# Side-chain preferences of a nanobody designed against a Sphingobacteriaceae single-stranded DNA-binding protein

The binder covers a surface formed mostly by β-strands, where aromatic and aliphatic side chains lie among charged ones. This surface belongs to a single-stranded DNA-binding protein from Sphingobacteriaceae, and the binder is a nanobody (VHH). All structures and outcomes described here are predicted, and none has been measured.

Target sequence: MYSNTGLNKVILVGYITREPRLHTYKDNSQQLVFTITTNEIIRSNNGEIEHTENHHIKIDTNHSALKHITLKKGDMVYVQGKLQTTAHIDEQHIKRYKTEVVANAIEFFKSSLPESLVQDIPQ

Starting nanobody: QVQLVESGGGLVQAGGSLRLSCAASGRTDGIILMGWFRQAPGKEREFVAVVVLFFGMKDYAHSVKGRFTISRDNAKNTVYLQMNSLKPEDTAVYYCAVLQAGDDGKPGRYWGQGTQVTVSS

The two are predicted to dock like this:
Amino acid sequence: MYSNTGLNKVILVGYITREPRLHTYKDNSQQLVFTITTNEIIRSNNGEIEHTENHHIKIDTNHSALKHITLKKGDMVYVQGKLQTTAHIDEQHIKRYKTEVVANAIEFFKSSLPESLVQDIPQ
Amino acid sequence: QVQLVESGGGLVQAGGSLRLSCAASGRTDGIILMGWFRQAPGKEREFVAVVVLFFGMKDYAHSVKGRFTISRDNAKNTVYLQMNSLKPEDTAVYYCAVLQAGDDGKPGRYWGQGTQVTVSS
């Protein structure tokens, strides 16, 4: 599973902005898929511009990085992994690319606020 | 291991100000973000503020927005929490926290021992 011909490492810190979901493949393997949104400020000649980027994350559900972790929309998390780009031909015969992060480490910094748990209200 | 030392807590009258400091020492490479949590007696620890060190992104709990400001001194691996317009409900032990990438690439979340802030009416 290792490649010695290059380095492919991604580190992300941001908020989960879409509810994590399970995806089951035909061989019965399962992945957890979710979106991390990052914000940054890009300085330009016209001042500062806020840039928001959505990152699609996937990780095998039995991966050790998920032990003792339950991910929810609204959590601030750290993710480490690698880029994976796949391609397919759409129904208009155009080659489309999908770039995802395959995670191998995940950690919370901030989980959902406790008062939302008392009221049973989603974050 | 990273070591976190909070300072600047104390007793202050409502409406007053305090500035908390958190200095990171020891193994400080790989720190991704630093922030503050607080815990009042009988309550769960709650998020207060965070700064992401590489990008400078900041976020605050709703209850402190406009009153508290997190800032960073890059040269000292130190973050500060400027707390203005303090209220009795801000009384808590304030904890510094970091998220740090490990040598093996696994992240770790680390806490200081806390500093007491007491706001009297």

Residues are numbered sequentially along each chain, without an antibody numbering scheme. At the start, the binder's CDR1 loop rests on target V13, M76, Y78 and F109, while CDR3 lies against target Y78 and E107 to F109. CDR2 and the framework extend the footprint to target Y15, N39, K110 and P114. Each trial modifies the incumbent, the best design so far, and is compared with it.

## CDR1 and CDR3 at target Y78 and F109

Trial 1 substitutes I to M at position 32 and R to Q at position 109, giving a large predicted loss. In the incumbent, binder I32 lies against target V13 and Y78, and binder R109 against target F108 and F109. The variant cannot be placed reliably on the target. Methionine's flexibility or glutamine's shorter reach may weaken this packing, but the two effects are not separated.

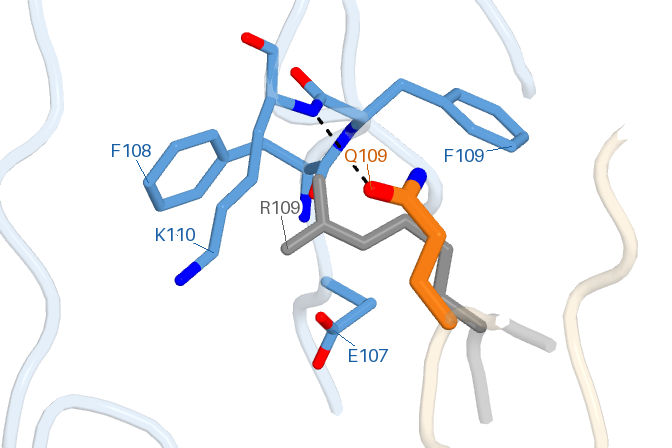
R to Q at binder position 109, with the old side chain gray, the new one orange, and target E107, F108, F109 and K110 blue. Each close-up shows one of several predicted models, with close polar atoms joined by dashes; a bond that most other predictions lack is treated as absent in the text.

Trial 2, L to Y at position 33 with G to A at position 105, is far inferior by the score. Binder L33 occupies a nonpolar patch of target V13, M76 and F109, whereas binder G105 only grazes target Y78, Q80 and A105. No dependable complex emerges. Tyrosine may crowd the patch, or alanine may restrict a loop shape that glycine allows.

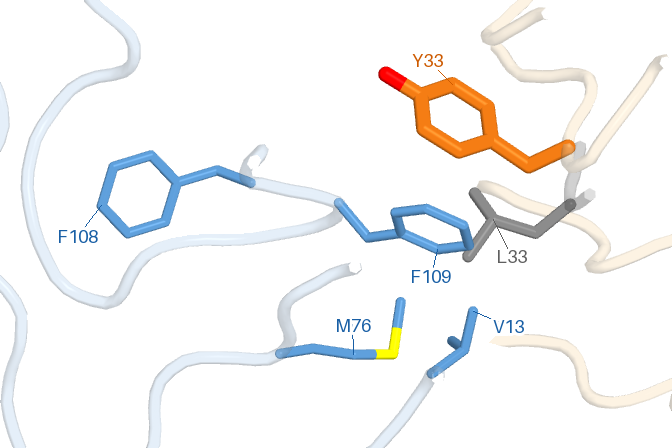
L to Y at binder position 33, beside target V13, M76, F108 and F109.

Trial 3 combines P to A at position 107 with R to K at position 109. The result is a predicted gain, and both substitutions are carried forward. Binder A107 keeps proline's contacts with target Y78 and E107. Binder K109 gives up target F108 but still lies against target F109, and now hydrogen bonds to its backbone. Elsewhere, the backbone of binder G105 gains a hydrogen bond to target Y78, while binder L33 loses contact with target V13. The new hydrogen bonds plausibly explain the gain, although neither substitution can be credited alone.

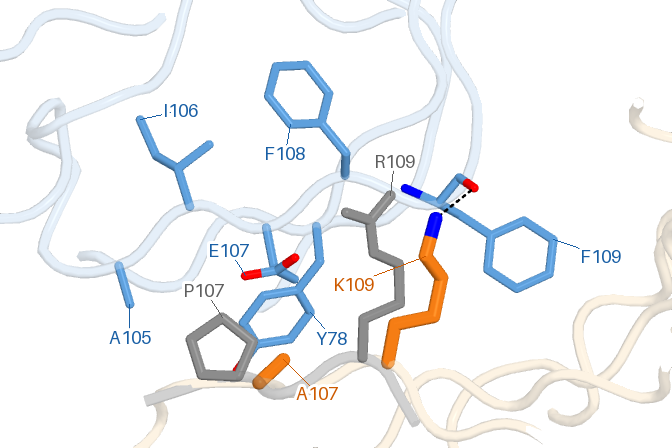
P to A at binder position 107 and R to K at 109, with target Y78 and A105 through F109.

In trial 4, A to Y at position 107 produces a large predicted loss. The methyl group of binder A107 sits against target Y78 and E107, and with tyrosine the binding geometry becomes uncertain. A site that accepts proline and alanine may have too little room for an aromatic ring.

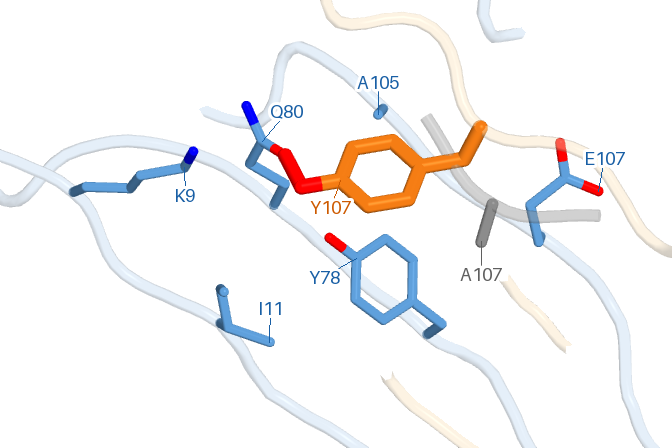
A to Y at binder position 107, among target K9, I11, Y78, Q80, A105 and E107.

## CDR2 beside target V13 and M76

Trial 5 substitutes V to I at position 52 and is about level by the score, so the incumbent keeps valine. Binder V52 only brushes target M76, whereas isoleucine, one carbon larger, reaches both V13 and M76. The added nonpolar contact brings no clear benefit, and the contacts do not show why.

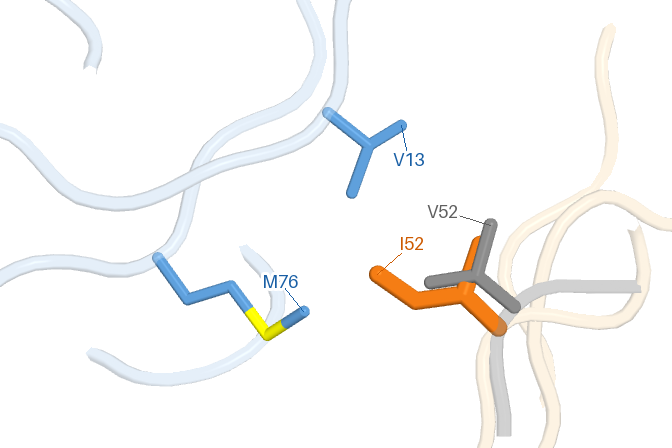
V to I at binder position 52, next to target V13 and M76.

## The loops over target V13, Y78 and E107 to F109

Trial 6, K to G at position 109, is far inferior by the score. Glycine removes both the lysine methylene groups that can lie against target F109 and the amino group available to its backbone. The variant has no reliable placement, which suggests that the side chain here helps anchor CDR3. Added backbone flexibility may also contribute.

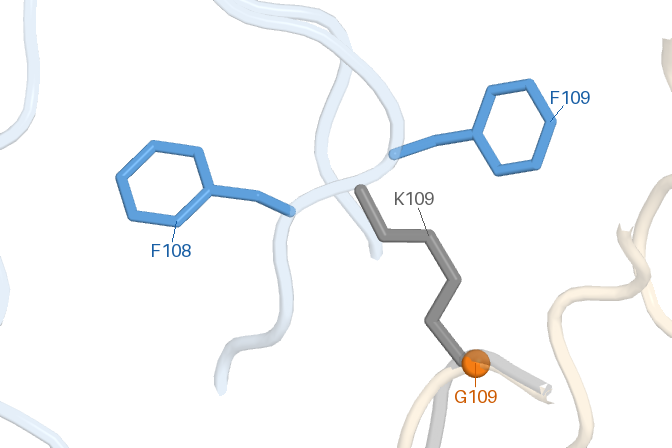
K to G at binder position 109, with the variant superimposed on the earlier design's pose near target F108 and F109.

Trial 7 pairs L to R at position 99 with G to L at position 108, and a large predicted loss follows. Binder L99 rests on target Y78 and E107, while binder G108 is at the margin of contact with E107. The new contacts cannot be assigned with confidence. Arginine could in principle pair with the glutamate, but it may instead put charge where nonpolar packing is needed. Leucine at 108 could also be responsible.

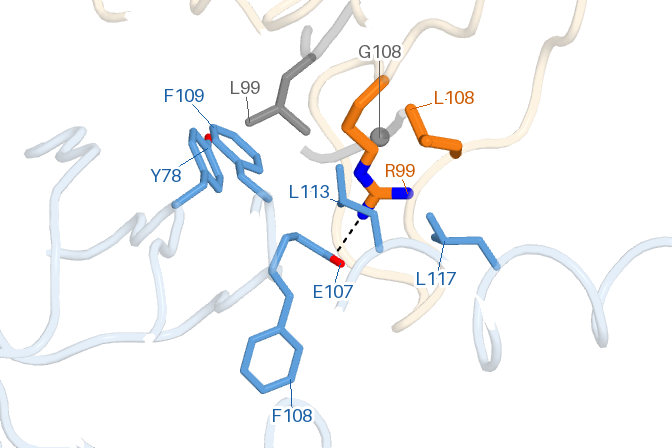
L to R at binder position 99 and G to L at 108, with target Y78, E107, F108, F109, L113 and L117.

Trial 8 pairs I to L at position 32 with G to K at position 108. It is superior by the score and becomes the incumbent. Binder I32 by this stage contacts only target Y78, whereas L32 spans V13 and Y78. Binder L99 also gains packing with target F109, and binder D59 with target Y15. Like the glycine it replaces, binder K108 scarcely meets target E107, so the model offers no salt bridge as an explanation. Improved nonpolar fit is a reasonable inference, with the share of each substitution unresolved.

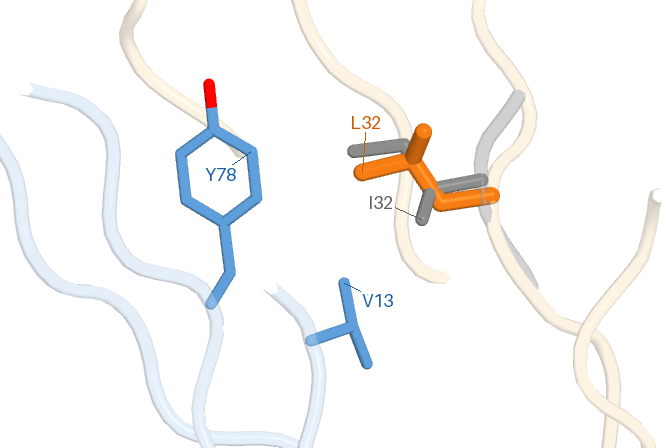
I to L at binder position 32, alongside target V13 and Y78.

In trial 9, G to T at position 35 and A to V at position 107 together give a large predicted loss. Binder G35 lies at the edge of target F109, and binder A107 against target Y78 and E107. No convincing arrangement is found for the variant. Both substitutions put a β-branched side chain in place of a very small residue, and either could cause crowding.

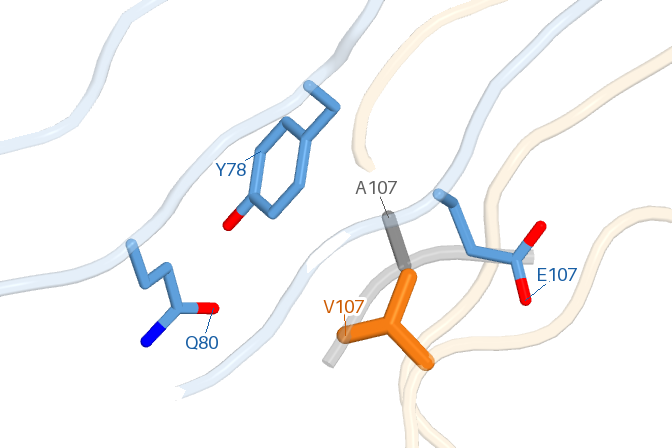
A to V at binder position 107, with target Y78, Q80 and E107.

Trial 10 makes the single substitution A to L at position 107 and is far inferior by the score. Alanine's fit against target Y78 and E107 gives way to an uncertain complex. Because leucine is neither aromatic nor polar, its agreement with tyrosine points to size as the likely constraint.

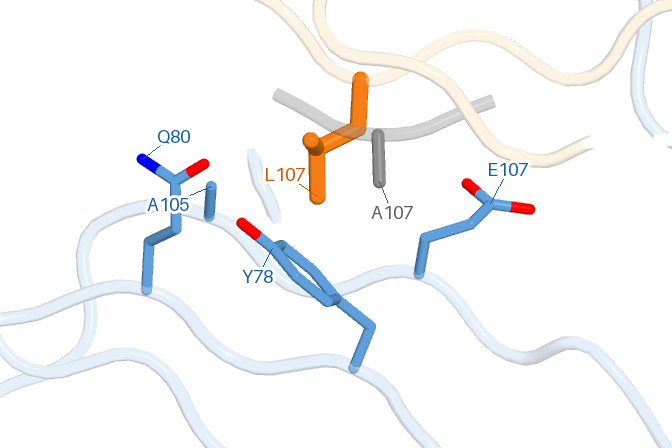
A to L at binder position 107, near target Y78, Q80, A105 and E107.

## The nonpolar center around target F109

Trial 11 substitutes L to V at position 33, yielding a predicted gain, and valine is carried forward. Binder L33 contacts target M76 and F109; V33 keeps F109 and exchanges M76 for V13. The shorter, still hydrophobic side chain may let CDR1 settle more comfortably on the strands. As the only substitution in this trial, it can be credited with the improvement.

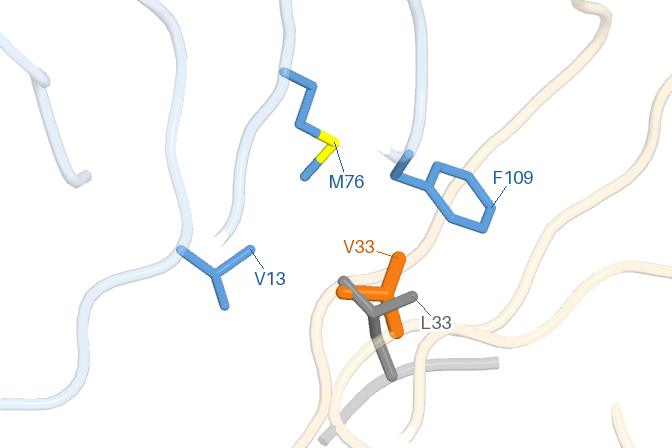
L to V at binder position 33, with target V13, M76 and F109.

Trial 12 substitutes L to A at position 99, yielding a large predicted loss. Binder L99 bridges target Y78, E107 and F109, a span that a methyl group is unlikely to cover. The variant lacks a trustworthy binding geometry, consistent with a gap opening between the two target rings.

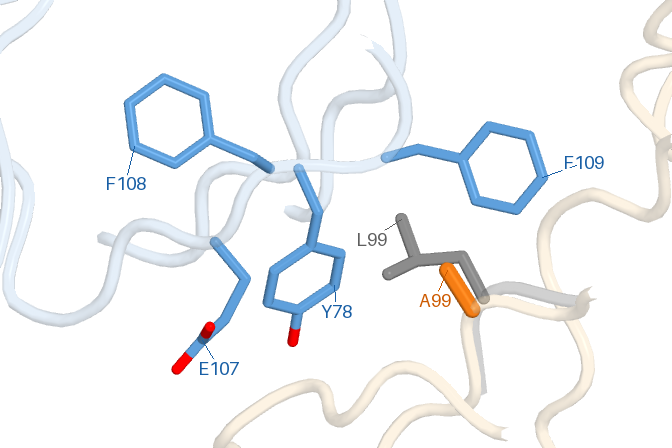
L to A at binder position 99, beside target Y78, E107, F108 and F109.

With M to L at position 34 and L to I at position 99, trial 13 is far inferior by the score. Binder M34 only skims target F109, whereas binder L99 engages Y78, E107 and F109. Neither new residue can be located with confidence. Isoleucine has leucine's volume but branches nearer the backbone, so shape may matter at 99. Alternatively, replacing M34 may disturb the nanobody's own core.

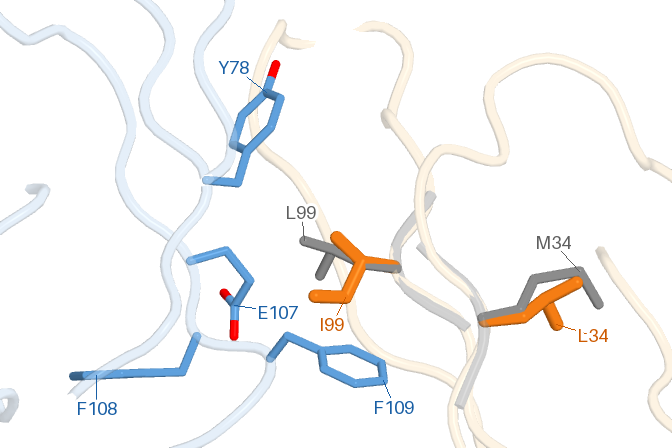
M to L at binder position 34 and L to I at 99, with the variant superimposed on the earlier design's pose near target Y78, E107, F108 and F109.

Trial 14 introduces V to F at position 33 and D to A at position 59, and the predicted loss is large. Binder V33 sits on target V13 and F109, while binder D59 lies against target Y15 and hydrogen bonds to it. The variant's placement is uncertain. Alanine cannot supply that side-chain bond, and phenylalanine may overfill the patch, as proposed for tyrosine. Both aromatic substitutions at 33, however, come with a second change.

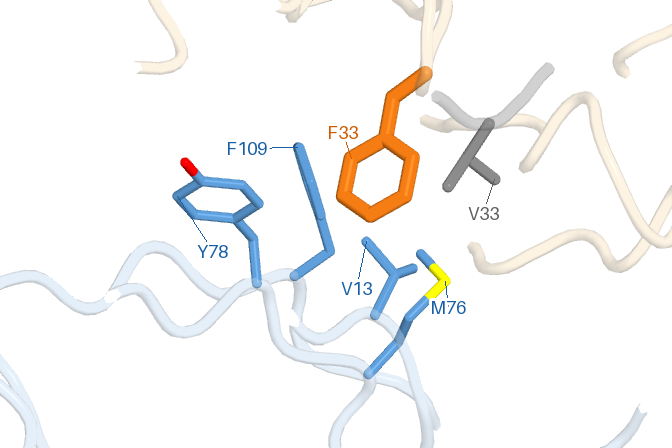
V to F at binder position 33, among target V13, M76, Y78 and F109.

## Contacts at target Y78, F109 and E40

In trial 15, A to F at position 107 is far inferior by the score. A bulky ring replaces the methyl group facing target Y78 and E107, and no reliable complex results. Phenylalanine lacks tyrosine's hydroxyl yet fares similarly, reinforcing the inference that space is limiting.

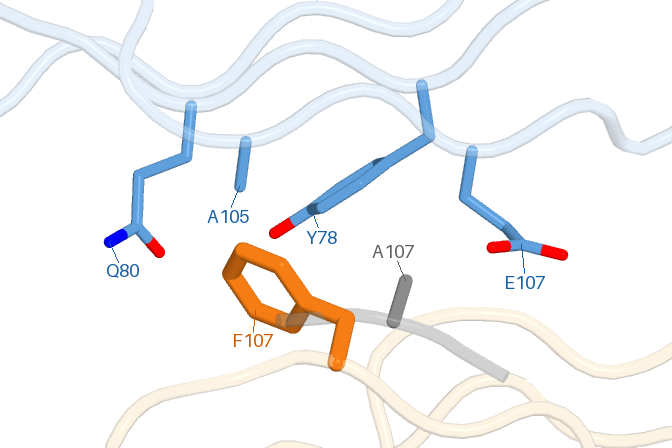
A to F at binder position 107, with target Y78, Q80, A105 and E107.

Trial 16 joins G to S at position 35 with F to Y at position 55 and incurs a large predicted loss. Binder G35 makes marginal contact with target F109, and binder F55 leans on target E40. Each substitution introduces a hydroxyl, but the variant is too poorly placed for contacts to explain the result. Together with trial 9, it hints that position 35 prefers glycine, although neither trial isolates that position.

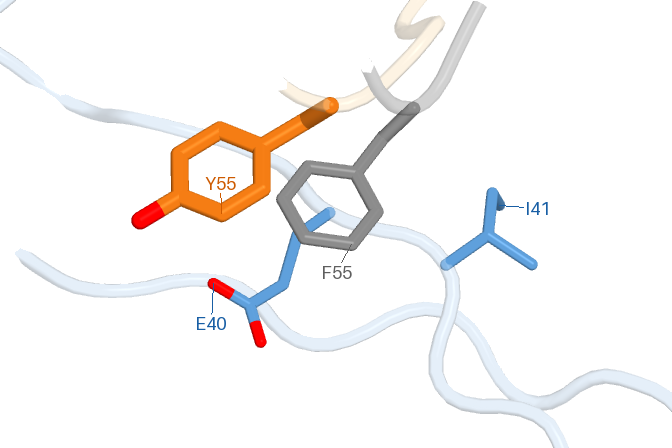
F to Y at binder position 55, next to target E40 and I41.

## The whole interface

The best design is the incumbent from trial 11, which is far superior to the start by the score. It carries I to L at position 32, L to V at 33, P to A at 107, G to K at 108 and R to K at 109.

Final nanobody: QVQLVESGGGLVQAGGSLRLSCAASGRTDGILVMGWFRQAPGKEREFVAVVVLFFGMKDYAHSVKGRFTISRDNAKNTVYLQMNSLKPEDTAVYYCAVLQAGDDGKAKKYWGQGTQVTVSS

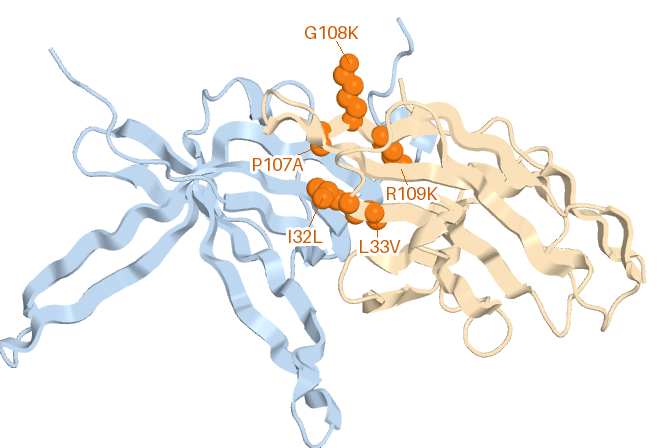
The final complex, with the target pale blue, the binder pale orange and the side chains that differ from the start as orange spheres.

The final interface is modelled with confidence, and the predictions favor closely fitted aliphatic side chains over target V13, Y78 and F109. These are supplied by binder L32, V33 and L99, with single substitutions supporting valine over leucine at 33 and leucine over alanine at 99. Binder F37, V50 and A97 also surround target F109, and binder M57 covers target N39 to I41, but these positions are untested.

Around this center, the predictions favor a small residue, alanine, at binder position 107, and a long hydrogen-bond donor, lysine, at 109 to reach the backbone of target F109. The favored design also keeps hydrogen bonds from binder D59 to target Y15 and from the binder G105 backbone to target Y78.

The clearest changes to avoid in the binder are bulky side chains at 107 and truncation at 99 or 109. On the weaker evidence of paired substitutions, the predictions also disfavor aromatic rings at 33, arginine or isoleucine at 99, and serine or threonine in place of glycine at 35.